# Substitutions in a minibinder against yeast Vps23

The target is vacuolar protein sorting-associated protein Vps23 from Saccharomyces cerevisiae.

Target sequence: MAHHHHHHMSANGKISVPEAVVNWLFKVIQPIYNDGRTTFHDSLALLDNFHSLRPRTRVFTHSDGTPQLLLSIYGTISTGEDGSSPHSIPVIMWVPSMYPVKPPFISINLENFDMNTISSSLPIQEYIDSNGWIALPILHCWDPAAMNLIMVVQELMSLLHEPPQDQAP

Starting binder sequence: MEIILKYLKDFSKEERKEAKKFLKSVSKETLEYIEKNPILLRQIAFAQDVEFLKEIVEEVREKIK

Predicted complex (target, then binder):
């Protein structure tokens, strides 16, 4: 099959994922994931919307010691588009092999990051456990038919905003 | 090292040359650990470029310290 001479255009802030990354993502998802189509689509959409995130295959070790090669999506989530926000956190999101039937896992990336730098007033604090896992509400009520990776990150971002000083029921 | 290079089939000629140069700088202990671990070899087979290969190898080196 002959290649076209023009490239898929990658414009900053619009169609941002380089073709090489798209092709790589498609390639690595197929042998790992039960629903490769959904996993590819949702992962690509996430990367296209959040340019600070990068995909990598990494070995996830389950609680019983079993290693599994999975897609991880990692980077810094911040409240400001231009990076002017005082609130940002490094995260790792793991996409389970049964995604979307199973929700993603998300944690603070503790490499070179001090959890104490996260403001104690931020709503996210009540969802972070002592090991850095983030038990977001969306993950508790996961709906495979309606929810995706972008919605997980969007909820995370909503928890990085300072609450109003005077909260009335 | 030659086992790892076999898993880099999607690398260009120039990328293989750079990968070989990098791998020569890696300790024999780290290389042997990777070569004896099929899941790590599979991870390397999905390395997009030399930079990703370096990330994988450095993660392994830190883990076995």
């Amino acid at each position: 099959m002959a290649h076209h001479h023009h490239h898929h255009m990658s414009a900053n802030g619009k169609i941002s994922v380089p073709e090489a990354v798209v092709n790589w993502l498609f390639k690595v998802i197929q042998p790992i994931y039960n629903d490769g189509r959904t996993t590819f689509h949702d992962s690509l959409a996430l990367l296209d919307n959040f340019h600070s995130l990068r995909p990598r295959t990494r070995v996830f070790t389950h609680s019983d010691g079993t290693p599994q090669l999975l897609l991880s999506i990692y980077g810094t989530i911040s409240t400001g588009e231009d990076g002017s926000s005082p609130h940002s956190i490094p995260v790792i999101m793991w996409v389970p092999s049964m995604y979307p039937v199973k929700p993603p896992f998300i944690s603070i990336n503790l490499e070179n990051f001090d959890m104490n730098t996260i403001s104690s007033s931020l709503p996210i604090q009540e969802y972070i456990d002592s090991n850095g896992w983030i038990a977001l509400p969306i993950l508790h009520c996961w709906d495979p038919a309606a929810m995706n990776l972008i919605m997980v990150v969007q909820e995370l971002m909503s928890l990085l905003h300072e609450p109003p000083q005077d909260q009335a029921p | 090292m030659e086992i790892i290079l076999k898993y880099l089939k999607d690398f260009s000629k120039e990328e293989r040359k750079e990968a070989k140069k990098f791998l020569k700088s890696v300790s024999k202990e780290t290389l042997e650990y990777i070569e004896k671990n099929p899941i790590l070899l599979r991870q390397i087979a999905f390395a997009q470029d030399v930079e990703f290969l370096k990330e994988i190898v450095e993660e392994v080196r830190e883990k076995i310290k």

All structures and binding outcomes here come from computational prediction, not from measurement.

## Asp10Tyr/Ile39Phe/Phe52Glu

Q: Imagine a binder that differs from the starting design only by Asp10Tyr/Ile39Phe/Phe52Glu. How would its affinity compare?

A: Predicted affinity is lower. The substitutions fall in a loop, helix 4 and helix 5, respectively. Neither design docks convincingly, so contacts cannot explain the drop, and the starting design remains the current lead.

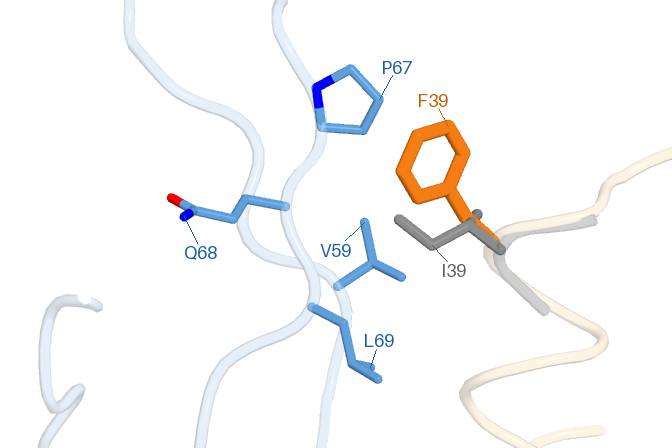
Ile39Phe near target Val59, Pro67, Gln68 and Leu69, with the old side chain gray, the new one orange and target residues blue. Each close-up shows one of several predicted models, with close polar atoms joined by dashes; a bond that most other predictions lack is treated as absent in the text.

## Arg42Ile/Ala45Gly/Glu59Leu

Q: How does the Arg42Ile/Ala45Gly/Glu59Leu mutant bind compared with the current lead?

A: It is predicted to bind more weakly. Helices 4 and 5 each lose a charge, and helix 4 gains a glycine, which tends to loosen helices. With no reliable pose, the cause stays open.

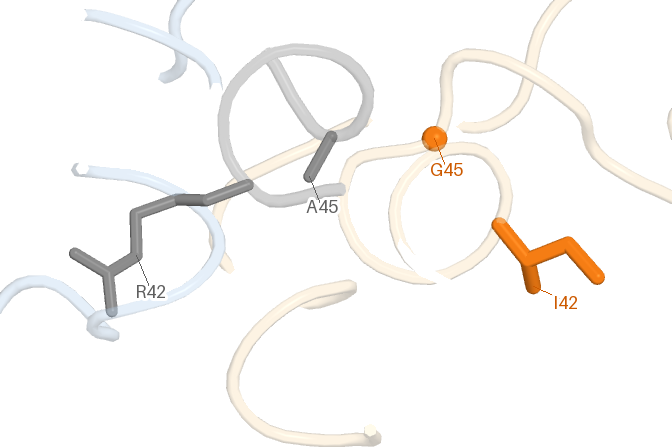
Arg42Ile and Ala45Gly, with the old binder laid onto the new pose and no target residue close enough to draw.

## Leu8Phe

Q: What's the binding verdict on Leu8Phe?

A: Unfavorable, with weaker binding predicted. This loop residue becomes larger and aromatic, but the binder still has no dependable placement from which to infer a reason.

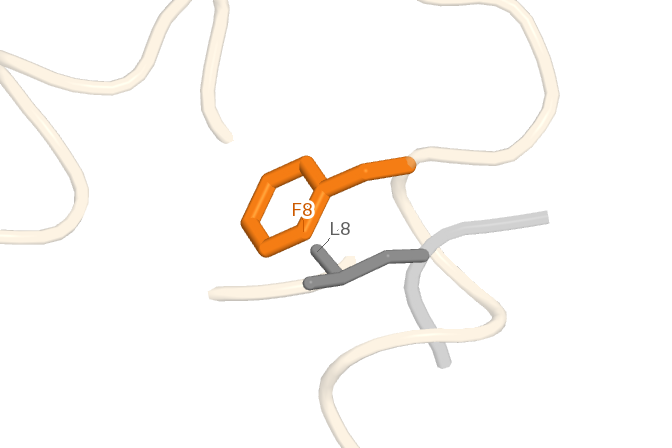
Leu8Phe, with no target residue close enough to draw.

## Gln43Glu

Q: If the only change is Gln43Glu, what happens to affinity?

A: Predicted affinity is far higher, and a well-defined pose appears. Glu43, in binder helix 4, forms a salt bridge with target Arg56 and rests against target Arg58, Val59 and Leu69. Glutamate and glutamine are nearly the same size, so the negative charge probably suits this arginine-bearing strand. This mutant becomes the current lead.

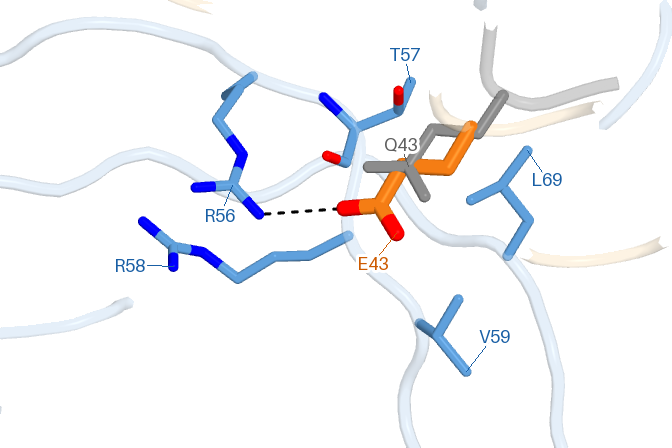
Gln43Glu beside target Arg56, Thr57, Arg58, Val59 and Leu69.

## Glu51Val/Phe52Tyr/Glu55Asp

Q: How does Glu51Val/Phe52Tyr/Glu55Asp bind relative to the current lead?

A: More weakly, according to the prediction. In binder helix 5, Glu55 forms salt bridges with target Arg54 and Arg56 and a hydrogen bond with Tyr74, whereas the shorter Asp55 only grazes Arg56. Binder position 52 keeps its contact with target Arg56 but loses Arg54, and position 51 leaves His3 in the target's histidine tag. Binder Glu43 also slips off target Val59. Reduced reach at 55 is a plausible cause, though it is not tested alone.

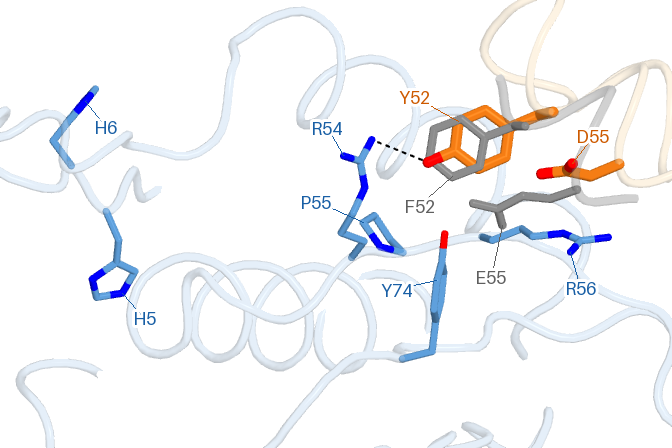
Phe52Tyr and Glu55Asp near target Arg54, Arg56 and Tyr74.

## Glu43Gln/Glu55Arg/Glu59Gln

Q: What's the verdict on Glu43Gln/Glu55Arg/Glu59Gln?

A: Strongly unfavorable: predicted binding is much weaker, and no trustworthy pose remains. All three glutamates pair with target arginines in the current lead, Glu59 with both Arg56 and Arg58. Neutralizing two and reversing the third likely destroys the charge match.

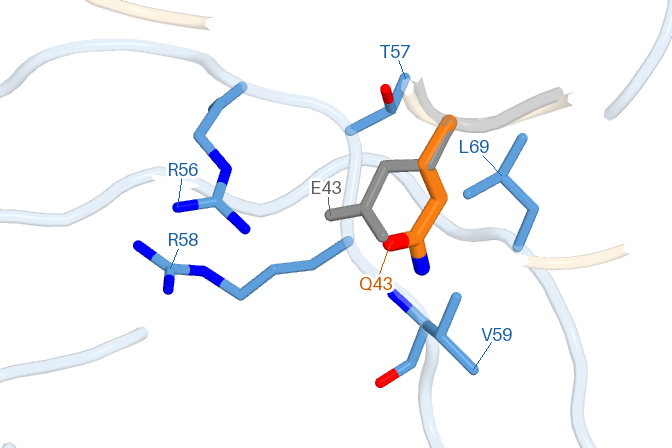
Glu43Gln laid onto the earlier pose, beside target Arg56, Arg58, Val59 and Leu69.

## Glu59Gln

Q: Suppose the binder carries Glu59Gln alone. How would its affinity compare?

A: It is computed to be lower. Gln59, in binder helix 5, offers a hydrogen bond to target Arg58 in place of salt bridges to Arg56 and Arg58. The pose shifts, bringing binder Phe46 onto target Pro31 and binder Glu43 to the backbone of target Val59. However, Glu43 loses its salt bridge, and binder Gln48 and Phe52 lose contacts too. The charge at 59 seems worth keeping despite the like-charged target Glu111 nearby.

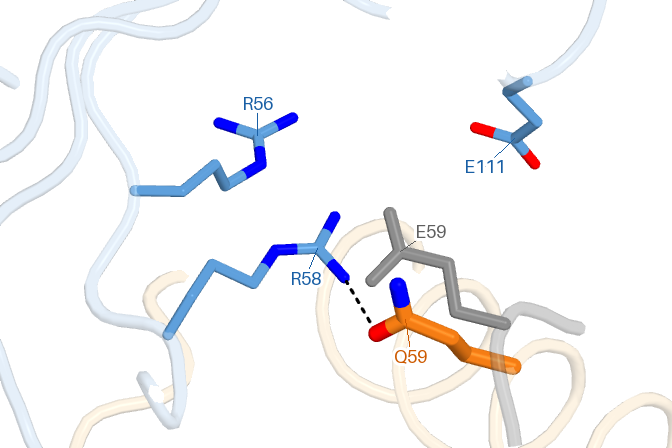
Glu59Gln with target Arg56, Arg58 and Glu111.

## Asp10Gln

Q: How does the Asp10Gln mutant bind compared with the current lead?

A: About equally well, as modelled. Asp10, in a binder loop, forms a salt bridge with target Lys27, while Gln10 makes no lasting contact. That bridge apparently contributes little, and the current lead keeps Asp10.

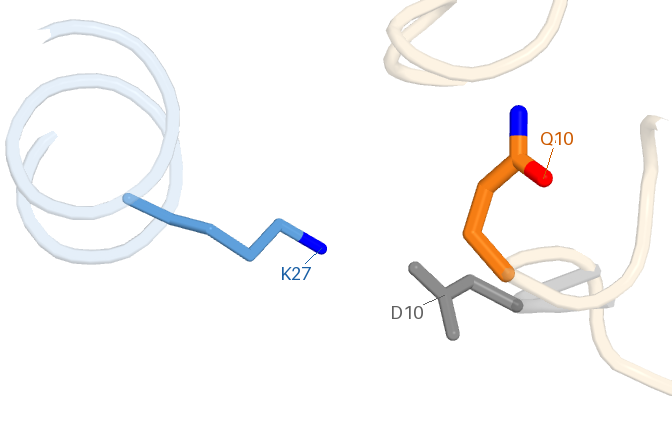
Asp10Gln near target Lys27.

## Phe46Leu

Q: What's the binding verdict on Phe46Leu?

A: Unfavorable, with weaker binding expected. Either residue in binder helix 4 sits against target Val28, Thr57 and Leu69 and makes a backbone hydrogen bond to Trp24. Elsewhere, binder Glu43 gains contact with target Thr57, and binder Gln48 loses its hydrogen bond to target Pro55. The smaller leucine may fill this largely nonpolar site less well, although its unchanged partners leave that uncertain.

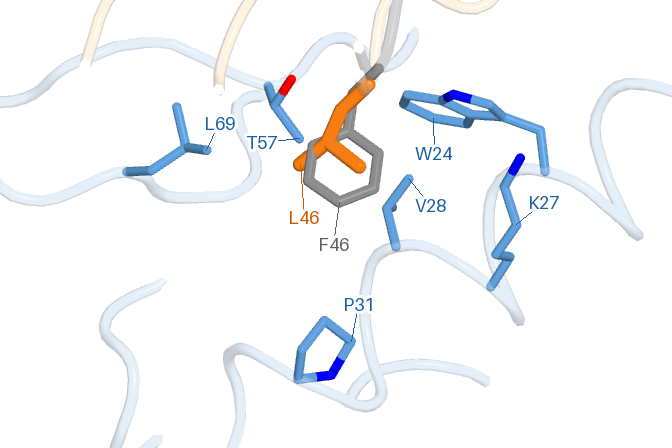
Phe46Leu among target Trp24, Val28, Thr57 and Leu69.

## Asp10Glu

Q: Picture the current lead with just Asp10Glu. How would affinity compare?

A: Predicted affinity is roughly unchanged. The longer glutamate preserves the salt bridge to target Lys27. Together with Asp10Gln, this suggests a tolerant loop position, and the substitution is not carried forward.

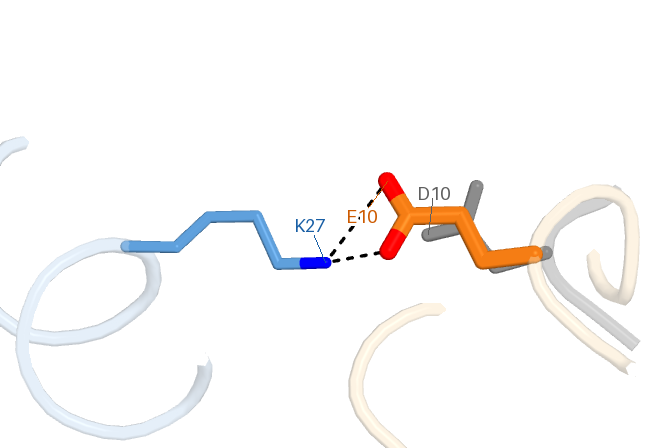
Asp10Glu near target Lys27.

## Gln48Ser

Q: How does Gln48Ser bind relative to the current lead?

A: Far more weakly in the prediction, with no settled pose. Gln48, in the loop between binder helices 4 and 5, lies against target Trp24 and hydrogen-bonds to the backbone of target Pro55. Serine is polar too, but probably too short to do both jobs.

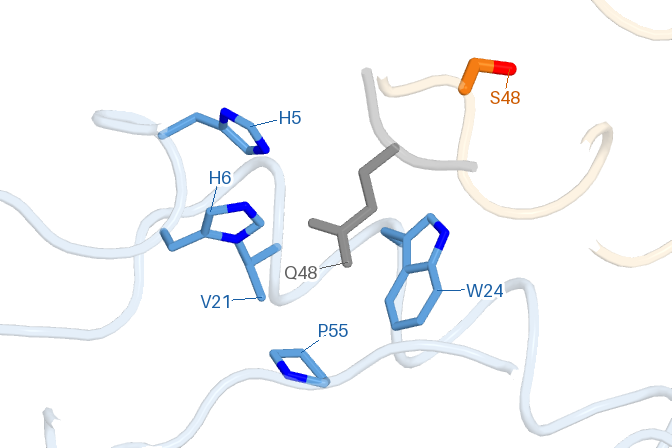
Gln48Ser laid onto the earlier pose, near target Val21, Trp24 and Pro55.

## Glu18Asp/Asp49Asn/Phe52Gln

Q: What's the verdict on Glu18Asp/Asp49Asn/Phe52Gln?

A: Unfavorable: predicted binding weakens, and the binder docks differently. Positions 18, in helix 2, and 49, in a loop, have no persistent target contact before or after. Binder Phe52 leans on target Arg54 and Arg56, whereas Gln52 holds on to neither. That loss may matter, but the other substitutions could also contribute.

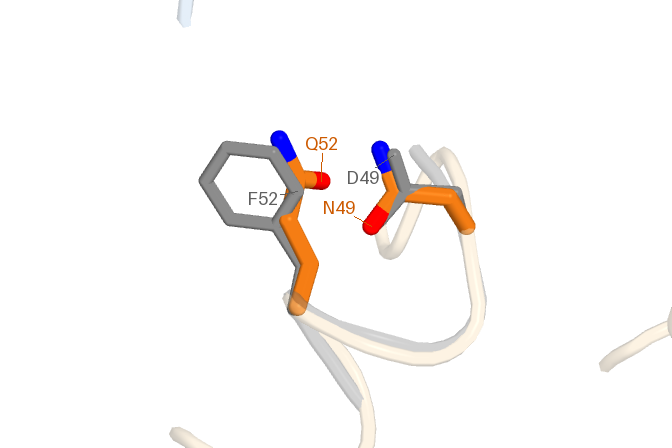
Phe52Gln and Asp49Asn, with the old binder laid onto the new pose and no target residue close enough to draw.

## Glu59Met

Q: With Glu59Met as the only difference, how would affinity compare?

A: Predicted affinity is far lower, and the docking becomes unreliable. Methionine is long enough but cannot form salt bridges with target Arg56 and Arg58. It also lacks glutamine's hydrogen-bonding amide, which may explain why it fares worse than Gln59.

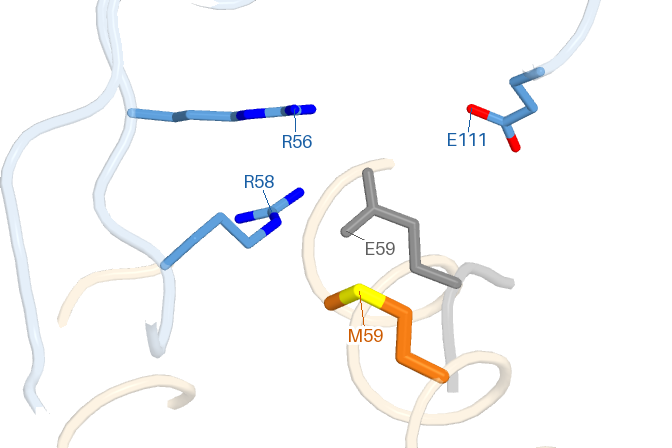
Glu59Met with target Arg56, Arg58 and Glu111.

## Glu43Thr

Q: How does the Glu43Thr mutant bind compared with the current lead?

A: It is modelled as binding much more weakly, in a different pose. Binder position 43 leaves target Arg56, Arg58, Val59 and Leu69, and merely brushes target Pro18, Ala20 and Val21. Short, neutral threonine apparently cannot hold helix 4 against the strand.

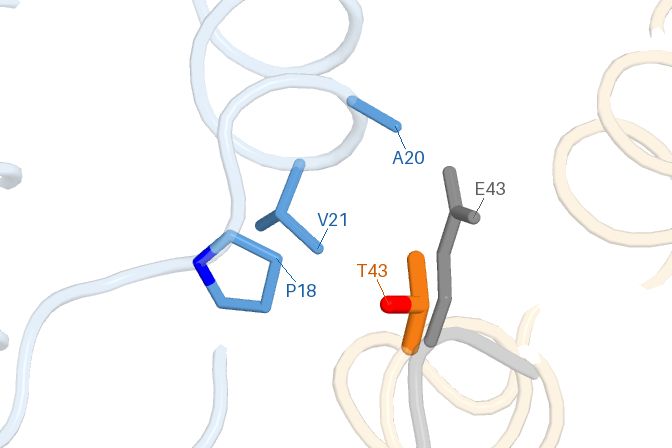
Glu43Thr near target Pro18, Ala20 and Val21, with the old binder laid onto the new pose.

## Ile56Glu

Q: What's the binding verdict on Ile56Glu?

A: Strongly unfavorable, with much weaker predicted binding and no credible pose. Binder Ile56 has only glancing contact with target Arg56, so lost contacts hardly explain this. Isoleucine may support the packing of helix 5, or the added charge may sit poorly near target Glu111.

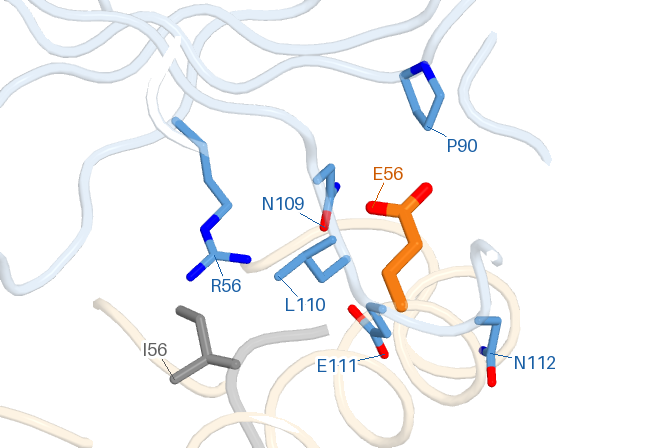
Ile56Glu laid onto the earlier pose, near target Arg56, Leu110 and Glu111.

## Lys9Tyr/Val26Asn/Phe52Asp

Q: Imagine the current lead with Lys9Tyr/Val26Asn/Phe52Asp. How would its affinity compare?

A: Predicted affinity is far higher. Binder loop positions 9 and 26 make no stable target contact in either form. Asp52 trades phenylalanine's packing on target Arg54 and Arg56 for a salt bridge with Arg58. Binder Glu43 and Glu55 lose their bridges to target Arg56, but Glu43 gains a hydrogen bond to the backbone of target Val59. Binder Phe46 leaves target Thr57 and picks up Pro31 and Ile32.

An acidic cluster around target Arg58 and more nonpolar packing could explain the gain, though no substitution is isolated. All three are carried forward in the new current lead.

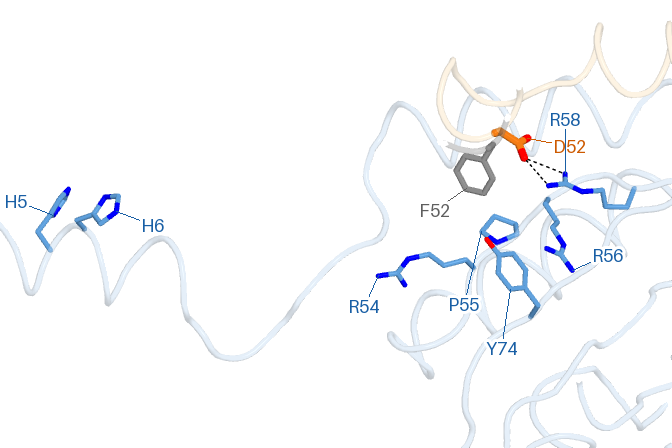
Phe52Asp near target Arg54, Arg56, Arg58 and Tyr74.

## Glu43Leu/Asp52Tyr/Glu59Val

Q: How does Glu43Leu/Asp52Tyr/Glu59Val bind relative to the current lead?

A: Far more weakly, by prediction, and without a defined pose. Binder Asp52 and Glu59 can no longer pair with target Arg58, and leucine's side chain cannot replace Glu43's hydrogen bond to target Val59. Uncharged, more hydrophobic residues seem a poor match here, though their separate effects are unknown.

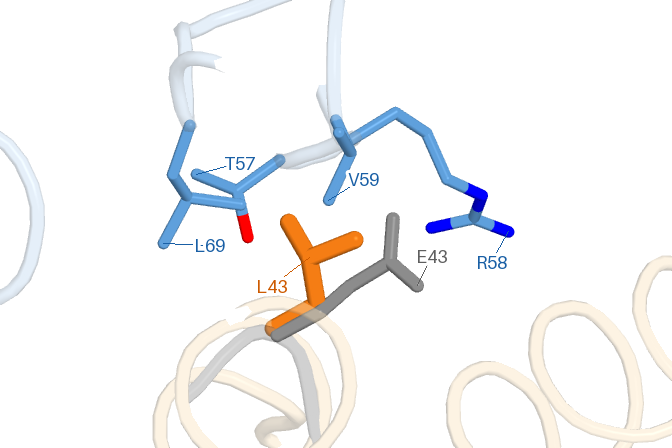
Glu43Leu laid onto the earlier pose, beside target Thr57, Arg58, Val59 and Leu69.

## Glu43Asn/Gln48Leu/Ile56Trp

Q: What's the verdict on Glu43Asn/Gln48Leu/Ile56Trp?

A: Strongly unfavorable: expected binding is much weaker, and no convincing pose emerges. Asn43 is shorter than glutamate and neutral, Leu48 lacks the amide to bond with target Pro55, and bulky Trp56 replaces an isoleucine now resting on target Arg58. Any of these could be responsible.

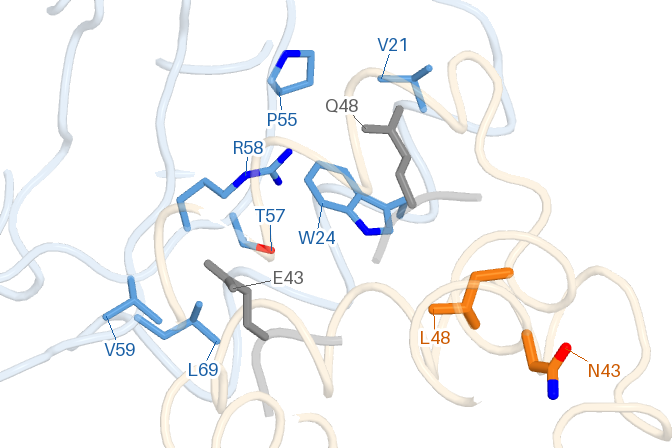
Glu43Asn and Gln48Leu laid onto the earlier pose, near target Trp24, Pro55, Arg58 and Val59.

## Glu59Ser

Q: If the binder differs only by Glu59Ser, how would its affinity compare?

A: Predicted affinity is far lower, and the pose is no longer reliable. Binder Glu59 both lies along target Arg58 and pairs with its charge. Serine probably lacks the reach and charge to substitute, so the current lead stays.

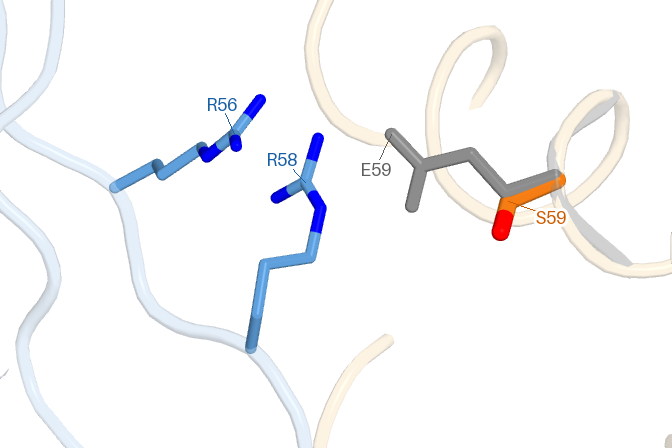
Glu59Ser laid onto the earlier pose, near target Arg56 and Arg58.

## What Vps23 wants from a binder

The best design overall carries Lys9Tyr/Val26Asn/Gln43Glu/Phe52Asp. It has a confidently modelled interface and is predicted to bind far better than the starting design.

Final binder sequence: MEIILKYLYDFSKEERKEAKKFLKSNSKETLEYIEKNPILLREIAFAQDVEDLKEIVEEVREKIK

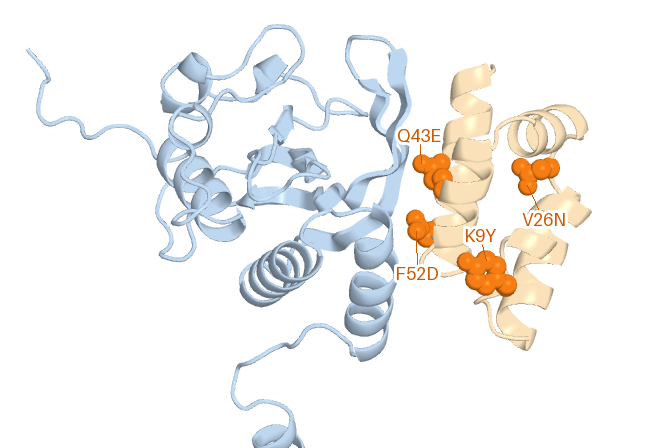
The final complex, with the target pale blue, the binder pale orange and side chains that differ from the start as orange spheres.

The predictions favor acidic residues facing the target's arginine-bearing strand. Binder Asp52, Glu55 and Glu59 all form salt bridges with target Arg58, while Glu43 lies against it and bonds to the backbone of target Val59. The evidence for glutamate at 43 and 59 is clearest, because it comes from single substitutions.

They also favor aromatic Phe46 against target Val28, Pro31, Ile32 and Leu69, a long, polar Gln48 reaching target Trp24 and Pro55, and nonpolar Ile56 beside target Arg58. Binder Ile39 and Arg42 add packing, on target Val59 and Pro67 and on Leu69 respectively, while position 10 tolerates losing its salt bridge.

The changes to avoid, as modelled, are neutralizing 43 or 59, shrinking 46 or 48, and putting an acid at 56.